The target is a LysR family transcriptional regulator from Klebsiella pneumoniae.

Target sequence: MREELDFKSLRFFSALYRLGNVSPAADALDISQPTGSLLLKKLRDHFADPLFVRVGQRMIPTPRADAIAPHHLDSSPACR

Starting antibody Fv, numbered sequentially along each chain: VH: QVQLVQSGAEVKKPGASVKVSCKASGYTSTNYIIHWVRQAPGQGLEWMGRIIFWDANTKYAPRLQDRVTMTRDTSTSTVYMELSSLRSEDTAVYYCASSEGDPDYWGQGTTVTVSS VL: DVVMTQSPLSLPVTLGQPASISCKSSQSLDALEGDTKLNWFQQRPGQSPRRLIYQASSRAPGVPDRFSGSGSGTDFTLKISRVEAEDVGVYYCLQSLETPYLFGQGTRLEIK

This is the structural model for those sequences.
């Protein structure tokens, strides 16, 4: 992970990776649709990859997203 | 093959509480969402809230948030909806519904009757 | 809150004829990545609801092709090309853009 990403972007990545849908992920973090769009764009720019592709009702991670996700995604505060 | 199986019918008195269970099977992970929706006799569907199974994150309908609590048990893959301070207008069929986004699978419904 | 308004609330239809149900939202349901957070459900008498349409126009698995959905933004339509006896029931739209999720009031379809 690049040192320039903030904690909110990483939390959004983890939520989207787990839930497979932008609206529930944004809702779980109490962020708006426009904010979710900005965070997803920020992540895509940072990793130079789409990270997620919509297939039917789900956002499926790309191989790049699978590679950068922690093996055990953890939203714990201890993950400072 | 996702299945949601709910607990049986309940008869309650006003002022009591009811706790309805919903056991999920057929999911390959804990990254699913359970919604609760109720339907009073002859009425439409009312969304009550949802719980994200893996971390128990909840959101409740504003009309009910003071009386509803949703919890889950990871060892049995079961979610619970508890509604307190029951009134006669809480008489309804209570459904759980799950999806990996939007509601997609529905339980069979649990009839709760509140009467004196 | 994103409020859903359905019309008509009662829809008597002759067997074999088309039926059309409208649903309007108080805000656009267009979400990120081309996703439109509008769903249609059918509830047959005495049964749990089942999903017919997701993303405004995609049929759920096992739903007959006589059911179709259309619309975007705030205006949506469910159509049944030729109504059959098993189509009797109540039809609901649902917005899943943001919590609280809100259903339309329901449209009762009956054979006249």
């Amino acid at each position: 992970m690049r040192e320039e990403l903030d904690f909110k972007s990483l939390r959004f990545f983890s939520a989207l990776y787990r839930l497979g849908n932008v609206s529930p992920a944004a809702d779980a973090l109490d962020i708006s649709q426009p904010t979710g769009s900005l965070l997803l764009k920020k992540l895509r720019d940072h990793f130079a990859d789409p990270l997620f592709v919509r297939v039917g009702q789900r956002m499926i991670p790309t191989p790049r997203a699978d590679a950068i996700a922690p093996h055990h995604l953890d939203s714990s505060p201890a993950c400072r | 093959q996702v299945q949601l199986v709910q607990s049986g019918a309940e008869v309650k008195k006003p002022g009591a509480s009811v706790k309805v269970s919903c056991k999920a099977s057929g999911y390959t992970s804990t990254n699913y969402i359970i919604h609760w929706v109720r339907q009073a006799p002859g009425q439409g569907l009312e969304w009550m809230g949802r719980i994200i199974f893996w971390d128990a994150n909840t959101k409740y309908a504003p009309r009910l948030q003071d009386r509803v609590t949703m919890t889950r048990d990871t060892s049995t893959s079961t979610v619970y909806m508890e509604l307190s301070s029951l009134r006669s207008e809480d008489t309804a069929v209570y459904y759980c519904a799950s999806s990996e986004g939007d509601p997609d699978y529905w339980g069979q419904g649990t009839t709760v009757t509140v009467s004196s | 809150d994103v409020v859903m308004t359905q019309s008509p609330l009662s829809l008597p239809v002759t067997l074999g004829q088309p039926a059309s149900i409208s649903c309007k939202s108080s805000q656009s349901l267009d979400a990120l990545e081309g996703d439109t957070k509008l769903n249609w459900f059918q509830q047959r008498p005495g049964q749990s609801p089942r999903r017919l349409i997701y993303q405004a126009s995609s049929r759920a698995p096992g739903v007959p092709d006589r059911f179709s959905g259309s619309g975007s933004g705030t205006d949506f339509t469910l159509k049944i090309s030729r109504v059959e006896a098993e189509d009797v029931g109540v039809y609901y739209c649902l917005q899943s853009l943001e919590t609280p999720y809100l259903f339309g009031q329901g449209t009762r379809l009956e054979i006249k």

All structures and binding outcomes here are computed predictions, and none comes from an experiment.

## Variant 1

Is predicted binding better after light-chain A31->D, or not? Better, yes. In CDR-L1, alanine only grazes target S23 and Q33, whereas aspartate packs against Q33 and hydrogen-bonds to it. Giving that amide a polar partner probably helps, although contacts also shift elsewhere. This variant becomes the parent sequence, on which the next mutation is made.

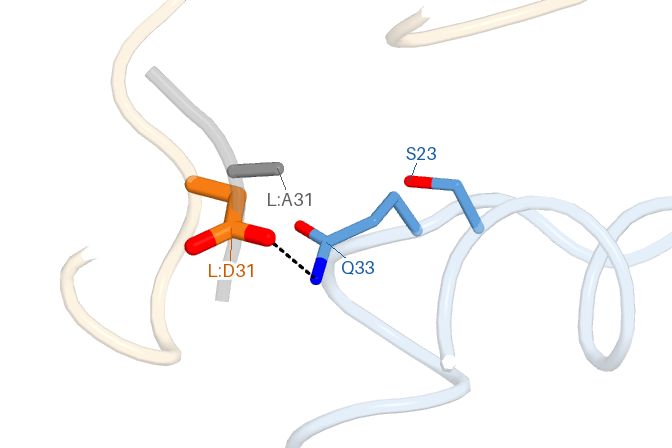
Light-chain A31->D, with the old side chain gray, the new one orange, and target S23 and Q33 blue. Throughout, dashed lines are the polar contacts of just the one model drawn; the text follows the consensus of the predictions, so the two can differ.

## Variant 2

Does heavy-chain R50->Y confer improved recognition of the target? No, predicted recognition worsens sharply. The CDR-H2 arginine forms a salt bridge with target D27, which neutral tyrosine cannot replace. That loss is the likely cause, though the variant cannot be placed reliably on the target.

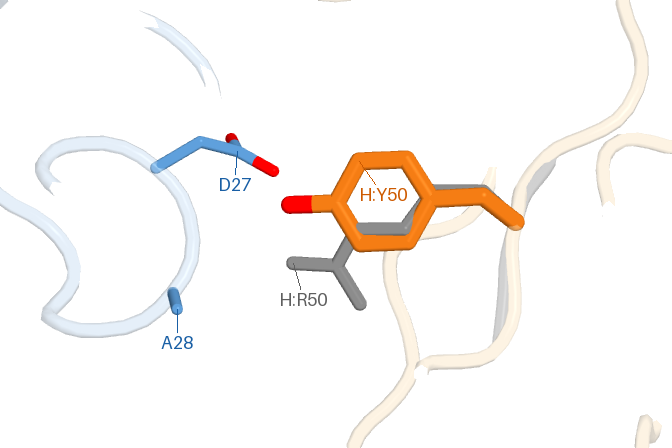
Heavy-chain R50->Y laid onto the parent's pose, beside target D27 and A28.

## Variant 3

Would heavy-chain I52->T and D55->Q, with light-chain D31->T, make the binder better? Probably not; it looks worse. Heavy-chain I52 rests against target L19 and A28, a nonpolar contact that the smaller threonine gives up, while heavy-chain Q55 hardly reaches the target. Light-chain T31 still packs against target Q33 but loses the hydrogen bond. Either loss could matter, and the parent sequence stays.

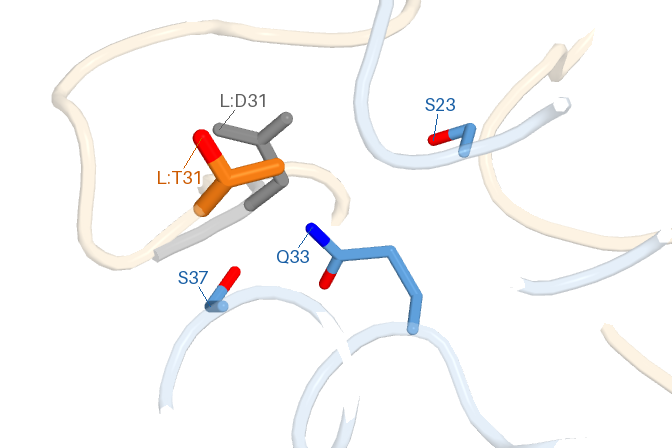
Light-chain D31->T with target S23, Q33 and S37.

## Variant 4

Do heavy-chain N31->R and R50->L, with light-chain T99->R, bring about stronger binding than that of the parent sequence? No, predicted binding weakens greatly, and no dependable arrangement emerges. In the parent, heavy-chain N31 hydrogen-bonds to target R18, while heavy-chain R50 and light-chain T99 both engage target D27. Losing the salt bridge is a plausible cause, but the mutations cannot be judged separately.

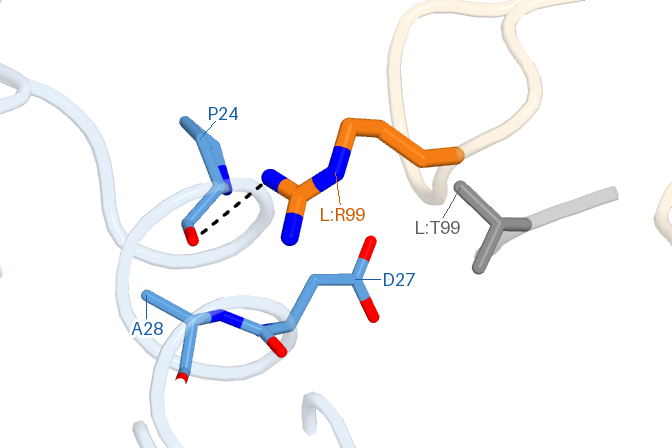
Light-chain T99->R with target P24, D27 and A28.

## Variant 5

Is binding better after heavy-chain N57->Q and light-chain T99->P, or not? Better, the prediction says. The longer glutamine keeps the hydrogen bond to the backbone of target A28 and adds packing there. In CDR-L3, proline still lies against target D27 but cannot donate threonine's hydrogen bond; light-chain Y101 now supplies one instead. Either mutation may be responsible, and both enter the parent sequence.

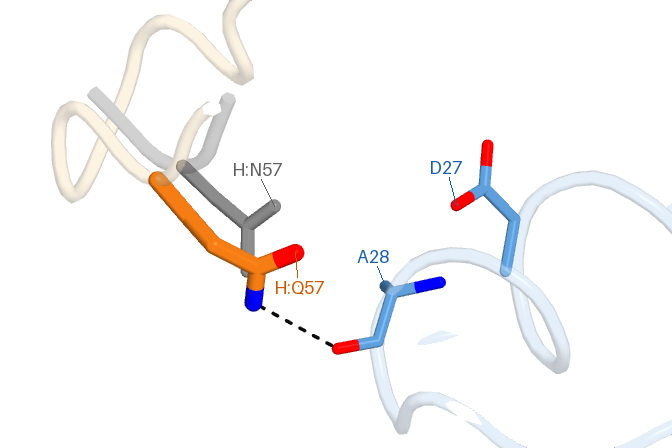
Heavy-chain N57->Q with target D27 and A28.

## Variant 6

Do heavy-chain Q57->N and light-chain K37->D improve recognition of the target? No; predicted recognition is essentially unaffected. Light-chain D37 hydrogen-bonds to target S23, which lysine only brushed, but light-chain L97 loses its backbone bond to that serine. Heavy-chain N57 also lets go of target A28. Gains and losses may cancel, and neither mutation is kept.

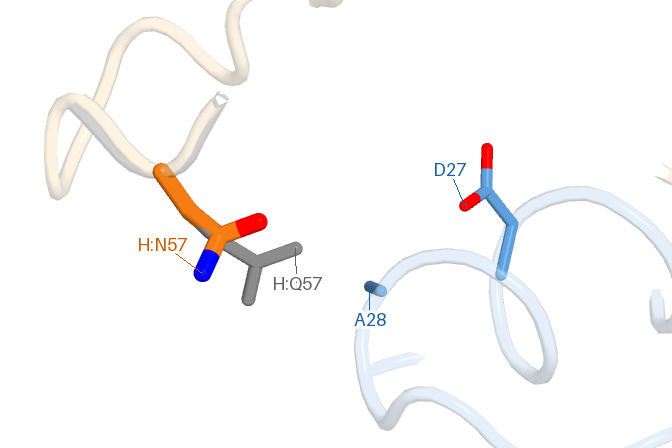
Heavy-chain Q57->N with target D27 and A28.

## Variant 7

Would heavy-chain R50->D make the binder better? Probably not; it looks far worse, with no trustworthy placement on the target. A negative charge replaces the positive partner of target D27, presumably turning attraction into repulsion. Together with the tyrosine result, this suggests that the salt bridge is central.

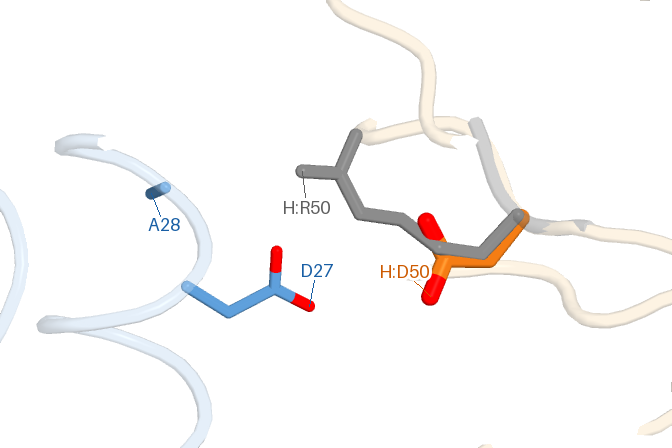
Heavy-chain R50->D laid onto the parent's pose, beside target D27 and A28.

## Variant 8

Do heavy-chain S99->L and light-chain L97->H and E98->H give stronger binding than the parent sequence? No, computed binding weakens greatly. Heavy-chain position 99 remains marginal to the interface, and light-chain H98 loses the glutamate's faint contacts. Light-chain H97 still meets target Q33 but lacks the backbone hydrogen bond to target S23. The bond from light-chain Y101 to target D27 also disappears, so CDR-L3 may be disturbed.

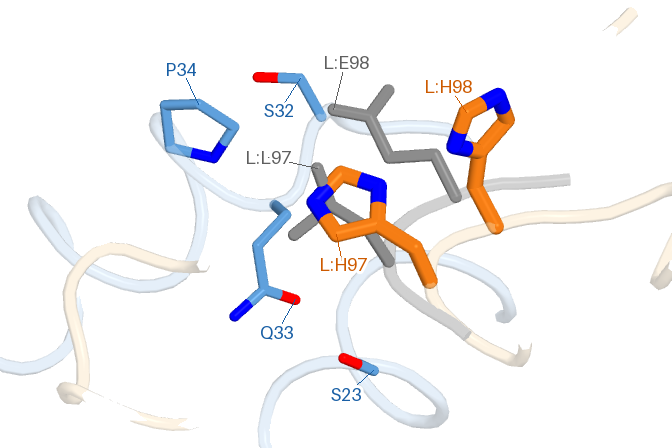
Light-chain L97->H and E98->H with target S23, S32, Q33 and P34.

## Variant 9

Is binding better after heavy-chain G101->A and P103->T, with light-chain P99->D? It is not; it is predicted to be much worse. The heavy-chain positions, both in CDR-H3, have little or no target contact in the parent, but glycine and proline can set a loop's shape. Light-chain D99 would put an acid beside target D27. Both explanations are tentative, because the modelled complex is uncertain.

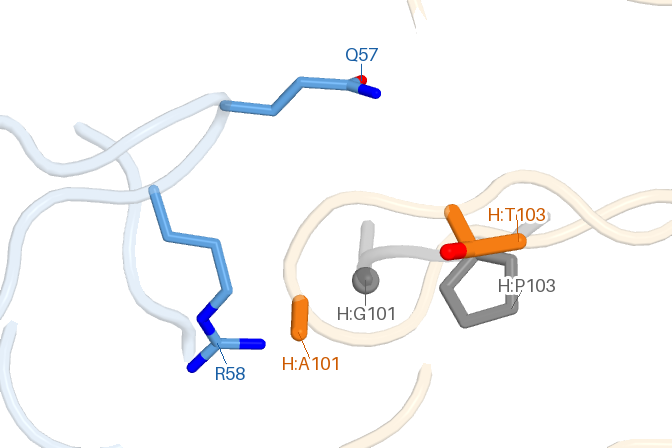
Heavy-chain G101->A and P103->T with target Q57 and R58.

## Variant 10

Does light-chain S96->L confer improved recognition of the target? No; modelled recognition stays about the same. Serine and leucine alike only skim target S23, so the added nonpolar bulk apparently finds little to cover. The parent sequence keeps serine.

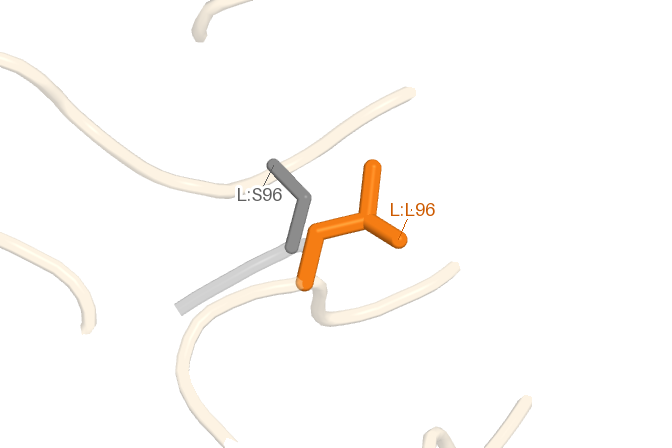
Light-chain S96->L, with no target residue near enough to draw.

## Variant 11

Would light-chain P99->N make the binder better? Probably not; it looks far worse. Asparagine hydrogen-bonds to target D27, but proline's packing goes, as do the bond from light-chain Y101 to D27 and the contact of heavy-chain W54 with target L19. Proline may hold the loop in a shape worth more than a direct hydrogen bond.

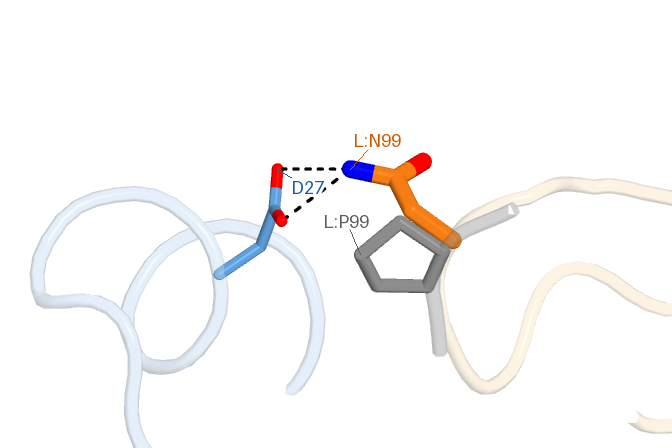
Light-chain P99->N with target D27.

## Variant 12

Do heavy-chain E100->H and D102->G, with light-chain K37->E, bring about stronger binding than that of the parent sequence? Yes, stronger binding is predicted. Heavy-chain E100 lies against target P24, whereas histidine hydrogen-bonds to target R58, with a backbone bond as well. Heavy-chain position 102 stays peripheral. Light-chain E37 gains a hydrogen bond to target S23, while light-chain L97 loses its own. The new polar contacts may explain the gain, though no mutation is tested alone. All three join the parent sequence.

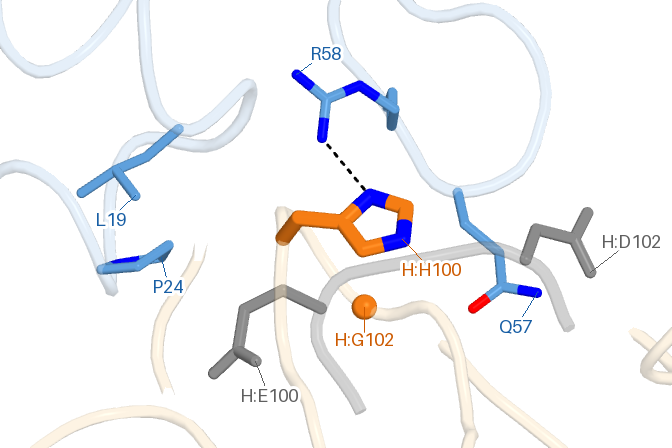
Heavy-chain E100->H and D102->G with target L19, P24, Q57 and R58.

## Variant 13

Is binding better after light-chain E33->D, E37->S and L97->S, or not? It is predicted to be worse. The shorter light-chain D33 keeps the salt bridge with target R44 but no longer engages target V22 or S37, and light-chain S37 loses the bond to target S23. Light-chain S97 gains hydrogen bonds to target S23 and Q33, apparently without making up the difference. Reach may matter alongside charge in CDR-L1.

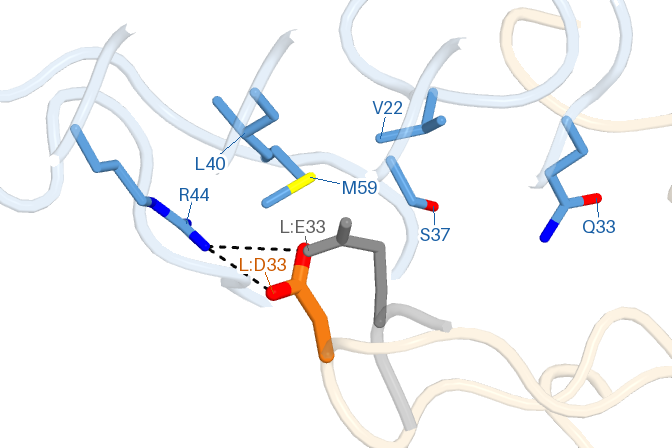
Light-chain E33->D with target V22, S37, R44 and their neighbors.

## Variant 14

Do heavy-chain Q57->Y and light-chain E37->L improve recognition of the target? No, predicted recognition falls steeply. Tyrosine leans on target D30 and drops the hydrogen bond to the backbone of target A28. Leucine's side chain cannot bond to target S23. Each mutation removes a polar link, and either could account for the decline.

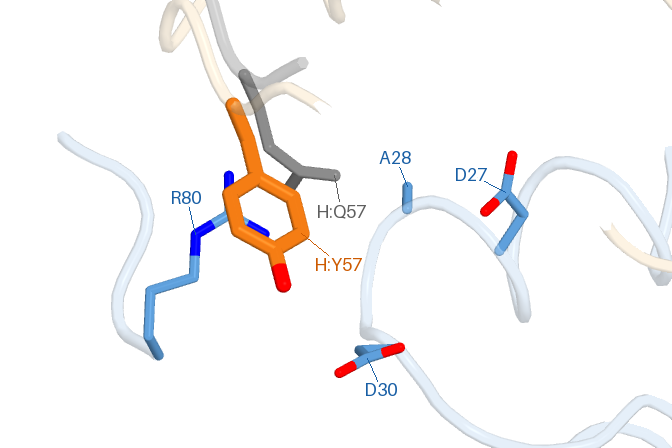
Heavy-chain Q57->Y with target D27, A28, D30 and R80.

## Variant 15

Would heavy-chain Y32->H and light-chain Y54->T make the binder better? Probably not; it looks much worse. Light-chain Y54, a framework residue, covers target G56 and Q57, while threonine reaches only Q57. Heavy-chain H32 loses a glancing contact with target L19. The missing aromatic surface may contribute, but these modest changes do not fully explain so large a drop.

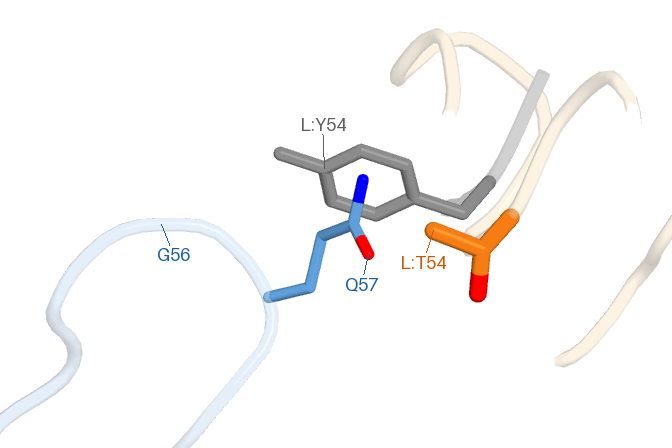
Light-chain Y54->T with target G56 and Q57.

## What the predictions favor

Variant 12 is the best design overall, predicted to be far better than the start and with a confidently modelled interface. It carries heavy-chain N57->Q, E100->H and D102->G, and light-chain A31->D, K37->E and T99->P.

Final sequence: VH: QVQLVQSGAEVKKPGASVKVSCKASGYTSTNYIIHWVRQAPGQGLEWMGRIIFWDAQTKYAPRLQDRVTMTRDTSTSTVYMELSSLRSEDTAVYYCASSHGGPDYWGQGTTVTVSS VL: DVVMTQSPLSLPVTLGQPASISCKSSQSLDDLEGDTELNWFQQRPGQSPRRLIYQASSRAPGVPDRFSGSGSGTDFTLKISRVEAEDVGVYYCLQSLEPPYLFGQGTRLEIK

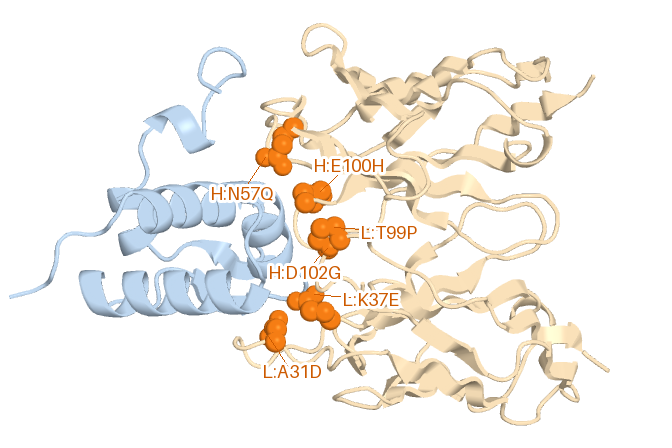
The final complex, with the target pale blue, the binder pale orange, and side chains that differ from the start as orange spheres.

The predictions favor a binder built around target D27. Heavy-chain R50 and K59 supply positive charge, with K59 also pairing with target D30, while light-chain P99 provides packing and Y101 a hydrogen bond. Nearby, nonpolar heavy-chain I33, I52 and W54 cover target L19 and A28. Polar heavy-chain N31, Q57 and H100 bond to target R18, the A28 backbone and R58, respectively.

In CDR-L1, they favor acidic side chains: light-chain D31 at target Q33, E33 at target S37 and R44, D35 at target R54, and E37 at target S23. Aromatic light-chain Y54 appears to suit target G56 and Q57. Support is most direct for heavy-chain R50 and light-chain D31 and P99, whose positions are tested alone.

The predictions disfavor replacing heavy-chain R50 or light-chain P99, or placing an acid beside target D27. Less directly, they argue against shrinking side chains that already reach the target, or trading polar links for bulk. A new hydrogen bond is no assurance of improvement when neighboring contacts are lost with it.